The target is a bacterial four helix bundle protein.

Target sequence: MAFAFEKLLVYQKSVDFVDAVCTATEQFLRGYGFLVDQLNRAALSISSNIAEGNGRFTKAERKHFFGIARGSVQECVPQLELAKRRGLIDEPKHVKLKSQLEDISRMLSGLINGLENREI

Starting minibinder sequence: MRNFNFSSEEDRRLYFYYAIARRLIERRLRRGRIISLRLARRLVGDNPELFEAFMEGREEVVEENR

Here is the predicted structure of the unmutated complex.
Amino acid sequence: MAFAFEKLLVYQKSVDFVDAVCTATEQFLRGYGFLVDQLNRAALSISSNIAEGNGRFTKAERKHFFGIARGSVQECVPQLELAKRRGLIDEPKHVKLKSQLEDISRMLSGLINGLENREI
Amino acid sequence: MRNFNFSSEEDRRLYFYYAIARRLIERRLRRGRIISLRLARRLVGDNPELFEAFMEGREEVVEENR
């Protein structure tokens, strides 16, 4: 039996992003372990916080965790930029990863706004 | 397989890592890729219970696709 969060499109896309990040960071040059760890951790945090938020009973708690997930999306942006500037990922890969983050961010904002609009 | 008590906040978090692992491994196996123990450790970090839950999900999918 699958939980409701597992069927949520933004959750599925966030796990796709974790896969894409792991694929990229597996190829990072030695000496960049700190960036591997930061990117992998931030990417996983997106998925875990989406799952946390979807399982909460109150709108305030749900928005809180979806907000944390969106913050983790924002954390990935400068880390991906650094990876590009250091030659760890090329421009096409950076564009694809950033586009995935932008899609996830828009979906999270839509979820948060939907909760706010129903707060009567 | 671990039995999850979904009334427990701790067990819900363990299930989330287990579920993330299952989906992640399923997608990577479709492309002929695996997640090594080293990569899993770096992804999940130092929390042994979260790592164990993640690895349980990984091992189940690997076994299902043997």

Every structure and binding outcome described here is a computational prediction, not a measurement.

## Variant 1: Phe16Ile

In the binder's first helix, Phe16 rests against target Phe5, Ala51 and Glu52. Is Phe16Ile predicted to be a gain-of-affinity edit?

Result: Yes, predicted affinity improves greatly. Isoleucine keeps those neighbors and adds target Ser48, suggesting that a compact, branched side chain fits better than a flat ring. This variant becomes the parent sequence, the running best on which further edits are made.

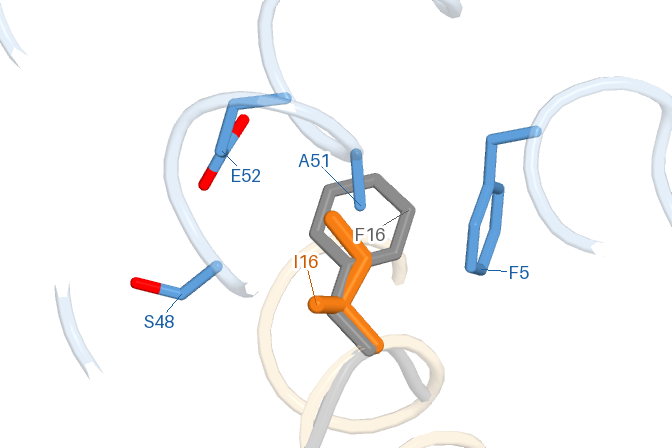
Phe16Ile beside target Phe5, Ser48, Ala51 and Glu52, with the old side chain gray, the new one orange and target residues blue. Each close-up shows one of several predicted models, with close polar atoms joined by dashes; a bond that most other predictions lack is treated as absent in the text.

## Variant 2: Glu9Val, Leu24Tyr, Arg27Leu

Along the same helix, Glu9 forms a salt bridge with target Arg56, Leu24 touches target Val18 and Asp19, and Arg27 pairs with target Asp16. Does a variant with Glu9Val, Leu24Tyr and Arg27Leu gain or lose affinity?

Result: It loses heavily in the prediction, and the parent sequence stays. The binder cannot be placed reliably, so its new contacts are unknown. Tyrosine may be too bulky at position 24, but no single edit can be blamed.

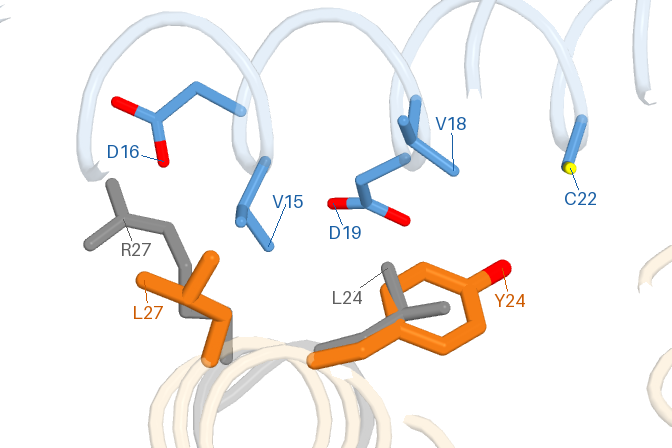
Leu24Tyr and Arg27Leu near target Val15, Asp16, Val18, Asp19 and Cys22.

## Variant 3: Phe6Lys, Ala19Val, Leu39Val

Binder loop residue Phe6 touches target Phe3, first-helix Ala19 meets target Phe5, and second-helix Leu39 lies against target Cys22 and Glu26. If the budget covers only improvements, does combining Phe6Lys, Ala19Val and Leu39Val qualify?

Result: It doesn't; predicted binding goes down. Lys6 still touches target Phe3, Val19 adds target Glu6, and Val39 loses target Cys22. Binder Tyr15 also loses its hydrogen bonds to the target and its contact with Phe5 there, perhaps displaced by the larger Val19.

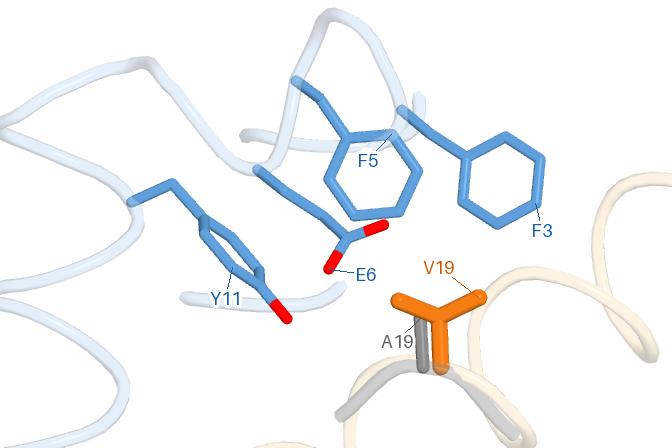
Ala19Val with target Phe3, Phe5, Glu6 and Tyr11.

## Variant 4: Tyr15Gln, Ile16Thr, Arg27Val

Binder Tyr15 lies against target Phe3, Phe5 and Glu6, hydrogen bonding to Glu6 and the Met1 backbone. Ile16 sits among target Phe5, Ser48, Ala51 and Glu52, while Arg27 pairs with target Asp16. Do Tyr15Gln, Ile16Thr and Arg27Val together raise affinity?

Result: No, they reduce predicted affinity. Gln15 keeps only target Phe3, Thr16 keeps target Ser48 and Ala51, and Val27 touches target Asp19. Stripping hydrophobic cover from target Phe5 is a plausible cause.

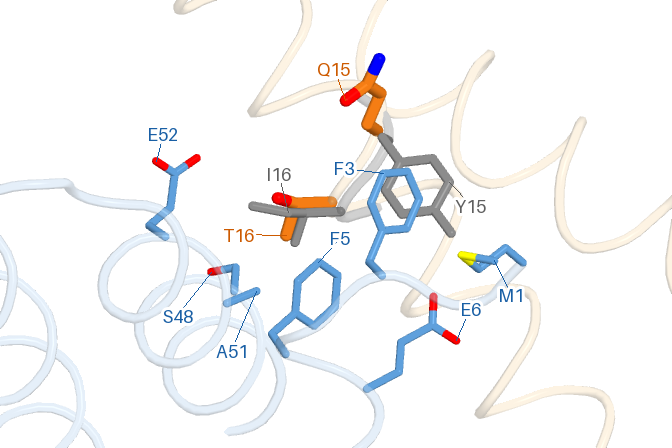
Ile16Thr and Tyr15Gln among target residues including Phe3, Phe5, Glu6 and Ala51.

## Variant 5: Ile25Gln

Ile25, in the binder's first helix, makes no lasting contact with the target. Does the Ile25Gln variant gain or lose affinity?

Result: It gains predicted affinity and becomes the parent sequence. Gln25 also stays off the target. Binder Arg27 adds a salt bridge to target Asp19, while binder Arg28 and Leu39 shed some contacts. These shifts don't clearly explain the gain.

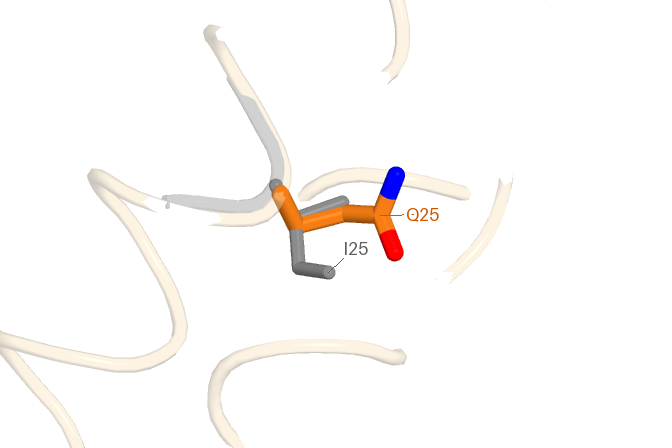
Ile25Gln, with no target residue close enough to draw.

## Variant 6: Phe54Ile

Phe54, in the binder's third helix, only grazes target Leu44. Does Phe54Ile earn a place on a shortlist reserved for improved binding?

Result: It doesn't; predicted binding drops sharply, and no dependable bound arrangement emerges. So slight a contact hardly explains this. The ring may instead support the binder's own fold.

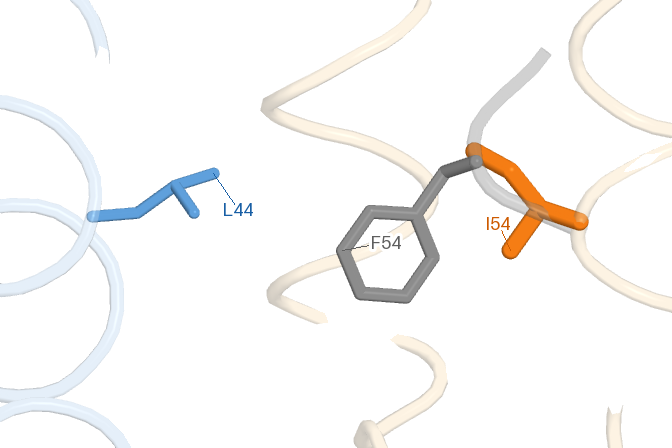
Phe54Ile near target Leu44, with the variant laid onto the earlier design's pose.

## Variant 7: Arg58Val

Further along the binder's third helix, Arg58 has no regular target partner. Is Arg58Val a gain-of-affinity edit?

Result: No, predicted affinity is about the same, and the edit is not kept. Valine finds no partner either, which probably explains the tolerance. Binder Ile20 loses a backbone hydrogen bond with target Tyr11 at no evident cost.

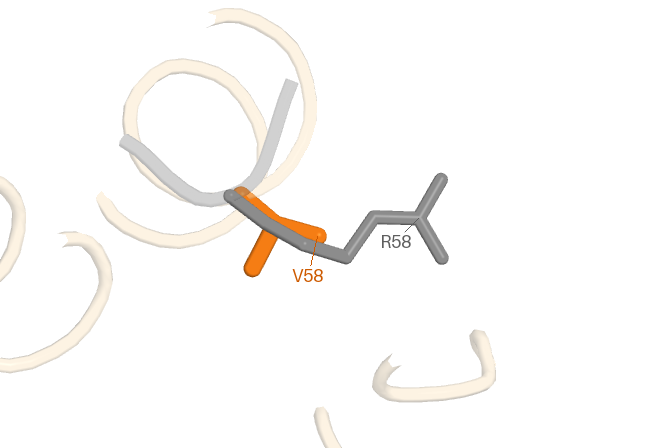
Arg58Val, with no target residue within drawing range.

## Variant 8: Glu9Ser, Arg12Gln, Arg31Lys

In the binder's first helix, Glu9 pairs with target Arg56 but sits near the target's like-charged Glu52. Arg12 skims target Glu52 and Gly55, and Arg31 pairs with target Asp19 and hydrogen bonds to target Thr23. Do Glu9Ser, Arg12Gln and Arg31Lys bring a gain or a loss?

Result: Neither; computed affinity is essentially unchanged, so the parent sequence stands. None of the new residues holds onto the target, while binder Arg13 gains a salt bridge to target Glu52. The lost interactions may be worth little, or gains may offset them.

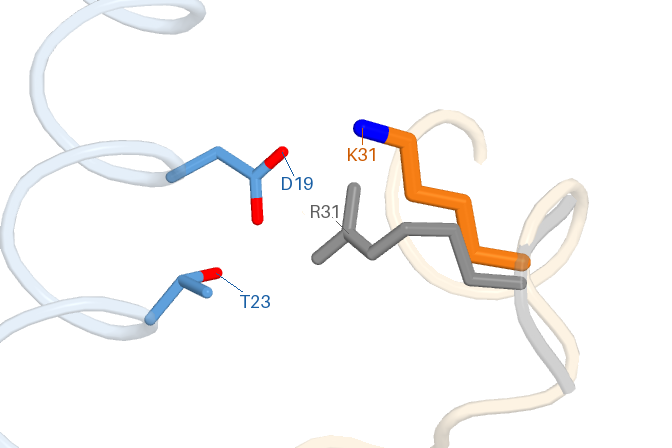
Arg31Lys beside target Asp19 and Thr23.

## Variant 9: Ser7Thr

Binder loop residue Ser7 has no persistent target contact. If only tighter binders are worth making, does Ser7Thr qualify?

Result: It doesn't; predicted binding is flat. Threonine likewise stays clear of the target, so its extra methyl group probably has nothing to grip.

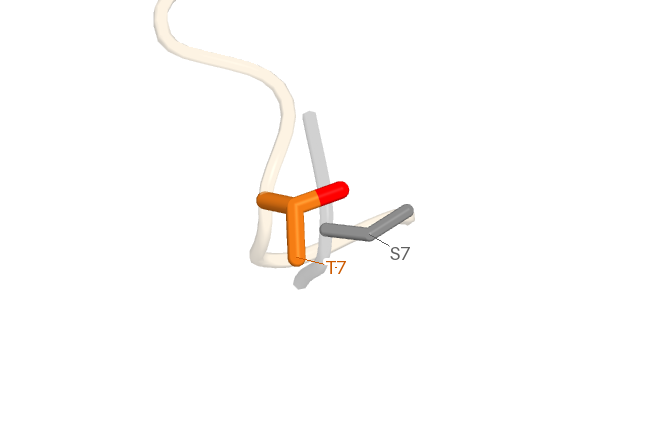
Ser7Thr, with no target residue near enough to show.

## Variant 10: Tyr17Arg, Arg27Leu, Val44Ala

Binder Tyr17, in the first helix, covers target Leu44 and Ser48, and Arg27 bridges to target Asp16 and Asp19. The binder's second-helix Val44 brushes target Leu44. Do Tyr17Arg, Arg27Leu and Val44Ala improve affinity?

Result: No, they greatly reduce predicted affinity. Leu27 meets target Val15, Asp16 and Asp19, but Arg17 and Ala44 lose touch with the target. Uncovering the target's hydrophobic Leu44 is a likely cost, though these edits are not tested separately.

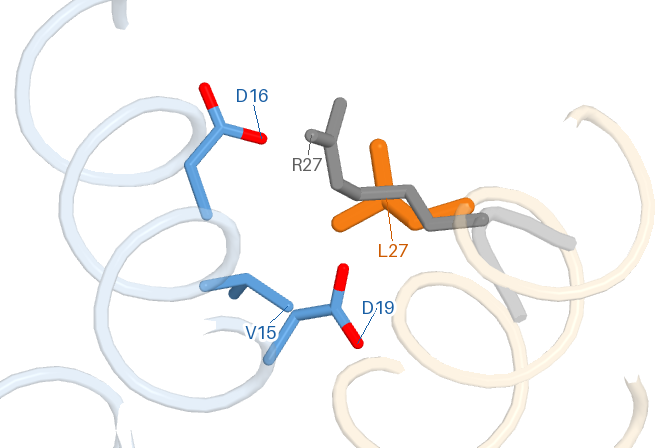
Arg27Leu with target Val15, Asp16 and Asp19.

## Variant 11: Phe6Val

Back in the binder's opening loop, Phe6 leans on target Phe3. Does the Phe6Val variant gain or lose affinity?

Result: Neither; modelled affinity holds about level, and Phe6 stays. Valine still reaches target Phe3, so this contact apparently needs no aromatic ring from the binder.

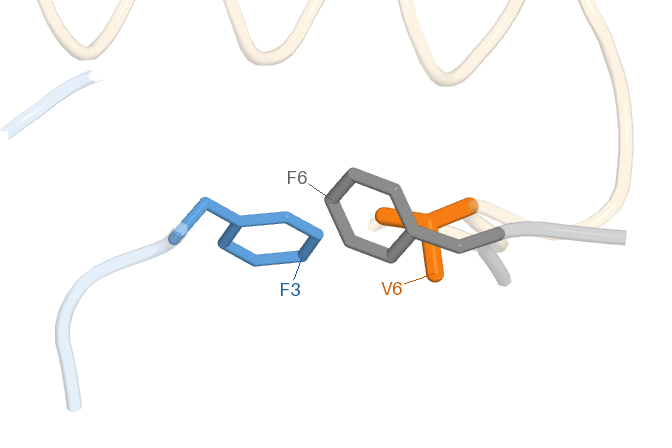
Phe6Val next to target Phe3.

## Variant 12: Leu43Phe

Leu43, in the binder's second helix, nestles among target Cys22, Asn40 and Leu44. On a budget for improvements only, does Leu43Phe make the cut?

Result: It doesn't; predicted binding falls steeply. The ring keeps target Leu44 and reaches target Val18 but loses target Cys22 and Asn40. It is probably too large and rigid to sit where leucine does.

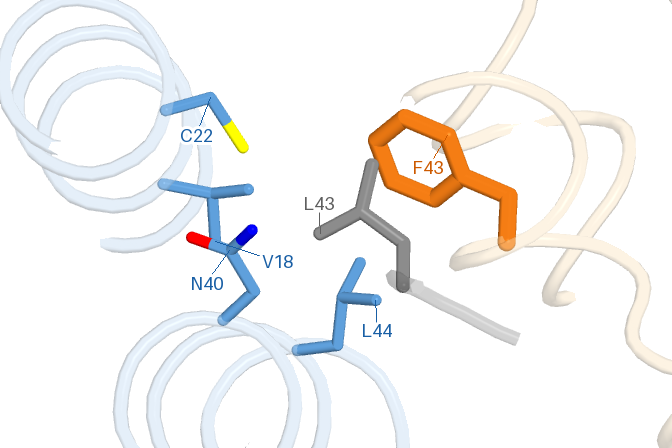
Leu43Phe among target Val18, Cys22, Asn40 and Leu44.

## Variant 13: Arg33His

In the loop after the binder's first helix, Arg33 forms a salt bridge with target Glu26. Is Arg33His a gain-of-affinity edit?

Result: No, predicted affinity is roughly unchanged, and Arg33 is retained. Histidine gives up the bridge, suggesting that this pairing contributes little, as is common for charges exposed to water.

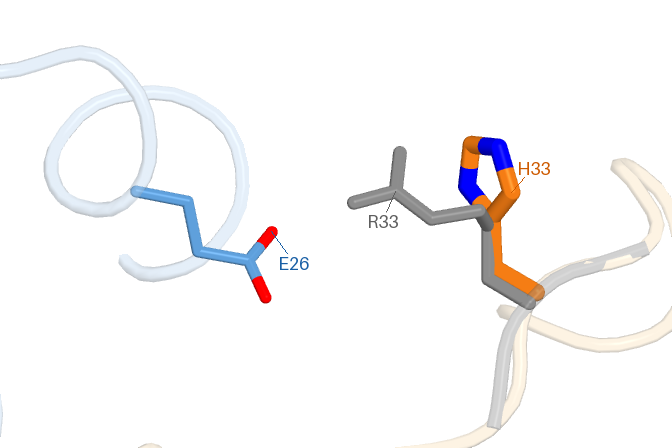
Arg33His near target Glu26.

## Variant 14: Phe6Leu, Arg27Leu, Arg42Gln

Binder Phe6 touches target Phe3, and Arg27 pairs with target Asp16 and Asp19. Second-helix Arg42 contacts target Val36 and bridges to target Asp37. With Phe6Leu, Arg27Leu and Arg42Gln, does affinity rise or fall?

Result: Predicted affinity rises, and all three edits enter the parent sequence. Leu6 keeps target Phe3, and Leu27 lies against target Val15 and Asp19. Gln42 hydrogen bonds to target Asn40 and makes a backbone hydrogen bond with target Arg41. Nonpolar contact and neutral hydrogen bonds may be worth more here than the old salt bridges, but the credit cannot be divided.

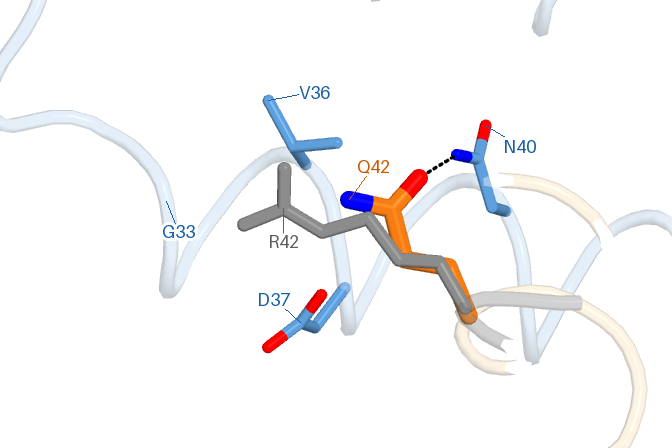
Arg42Gln with target Gly33, Val36, Asp37 and Asn40.

## Variant 15: Arg23Gln, Arg28Gly, Arg33Asn

In the binder's first helix, Arg23 lies along target Gln12 and Val15, and Arg28 bridges to target Asp19 and Glu26. Binder Arg33 also pairs with that glutamate. If only gains count, do Arg23Gln, Arg28Gly and Arg33Asn qualify?

Result: They don't; predicted binding weakens. Gln23 keeps only target Val15, Gly28 scarcely reaches target Asp19, and Asn33 disengages. Losing Arg33 alone is tolerated, so the cost may come from the other edits or from removing several positive charges beside an acidic surface. Glycine may also loosen the helix.

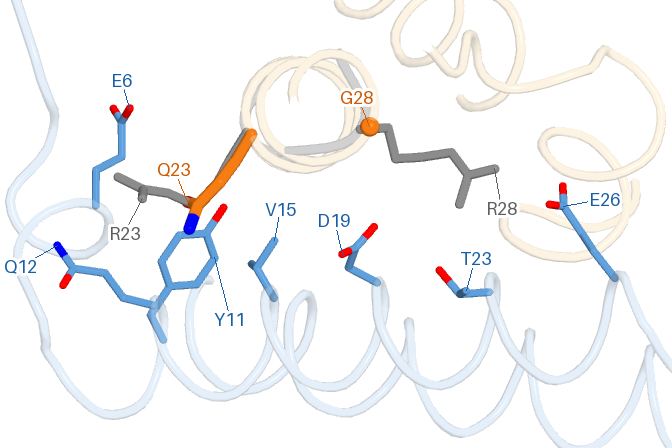
Arg23Gln and Arg28Gly with target residues including Gln12, Val15, Asp19 and Glu26.

## Variant 16: Leu27Lys

Binder Leu27 now rests against target Val15 and Asp19. Is Leu27Lys a gain-of-affinity edit?

Result: No, it sharply reduces predicted affinity. Lysine keeps target Asp19 and forms a salt bridge with target Asp16 but leaves target Val15, and binder Tyr17, Gln42 and Leu43 lose contacts too. The bridge apparently cannot repay the lost packing. Charge alone is an unlikely explanation, since earlier parent sequences carry arginine here.

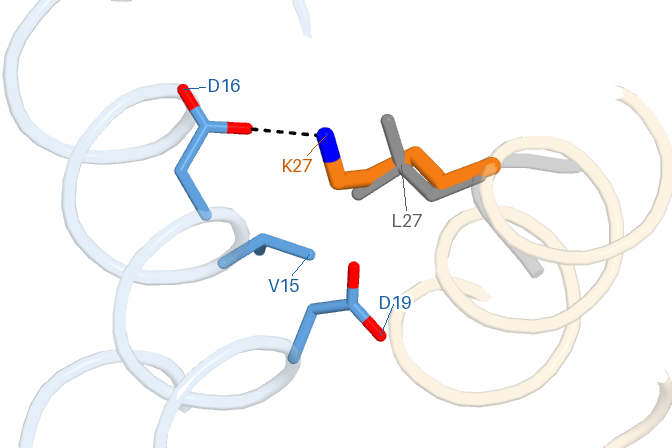
Leu27Lys beside target Val15, Asp16 and Asp19.

## What this target wants

The best design is variant 14, which carries Phe6Leu, Phe16Ile, Ile25Gln, Arg27Leu and Arg42Gln. It is predicted to bind far better than the start, with a confidently modelled interface.

Final sequence: MRNFNLSSEEDRRLYIYYAIARRLQELRLRRGRIISLRLARQLVGDNPELFEAFMEGREEVVEENR

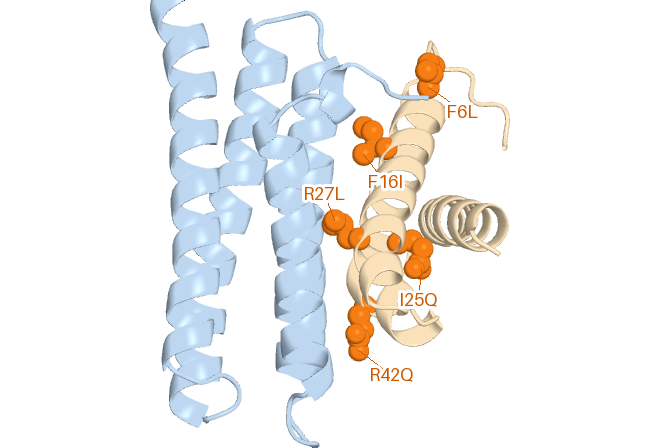
The final complex, with the target pale blue, the binder pale orange and side chains that differ from the start as orange spheres.

The predictions favor a largely hydrophobic face on the binder's first helix. Tyr15, a branched Ile16 and a small Ala19 surround target Phe5, while Tyr17 and Ile20 cover target Leu44 and Ser48. Leu24 and Leu27 extend this face to target Val18 and Val15. On the binder's second helix, the favored pattern is leucine at 43 beside a neutral, hydrogen-bonding Gln42. Single edits support the choices at 16, 27 and 43, while the others rest on grouped edits or contacts alone.

Around that face, the predictions favor keeping some positive charge, such as binder Arg28, near target Asp19 and Glu26. They also favor binder Gln25 and Phe54, despite little or no target contact, and tolerate the single edits tried at binder positions 6, 7, 33 and 58. They argue against phenylalanine at binder positions 16 or 43, lysine at 27, and combinations that uncover target Phe5 or Leu44.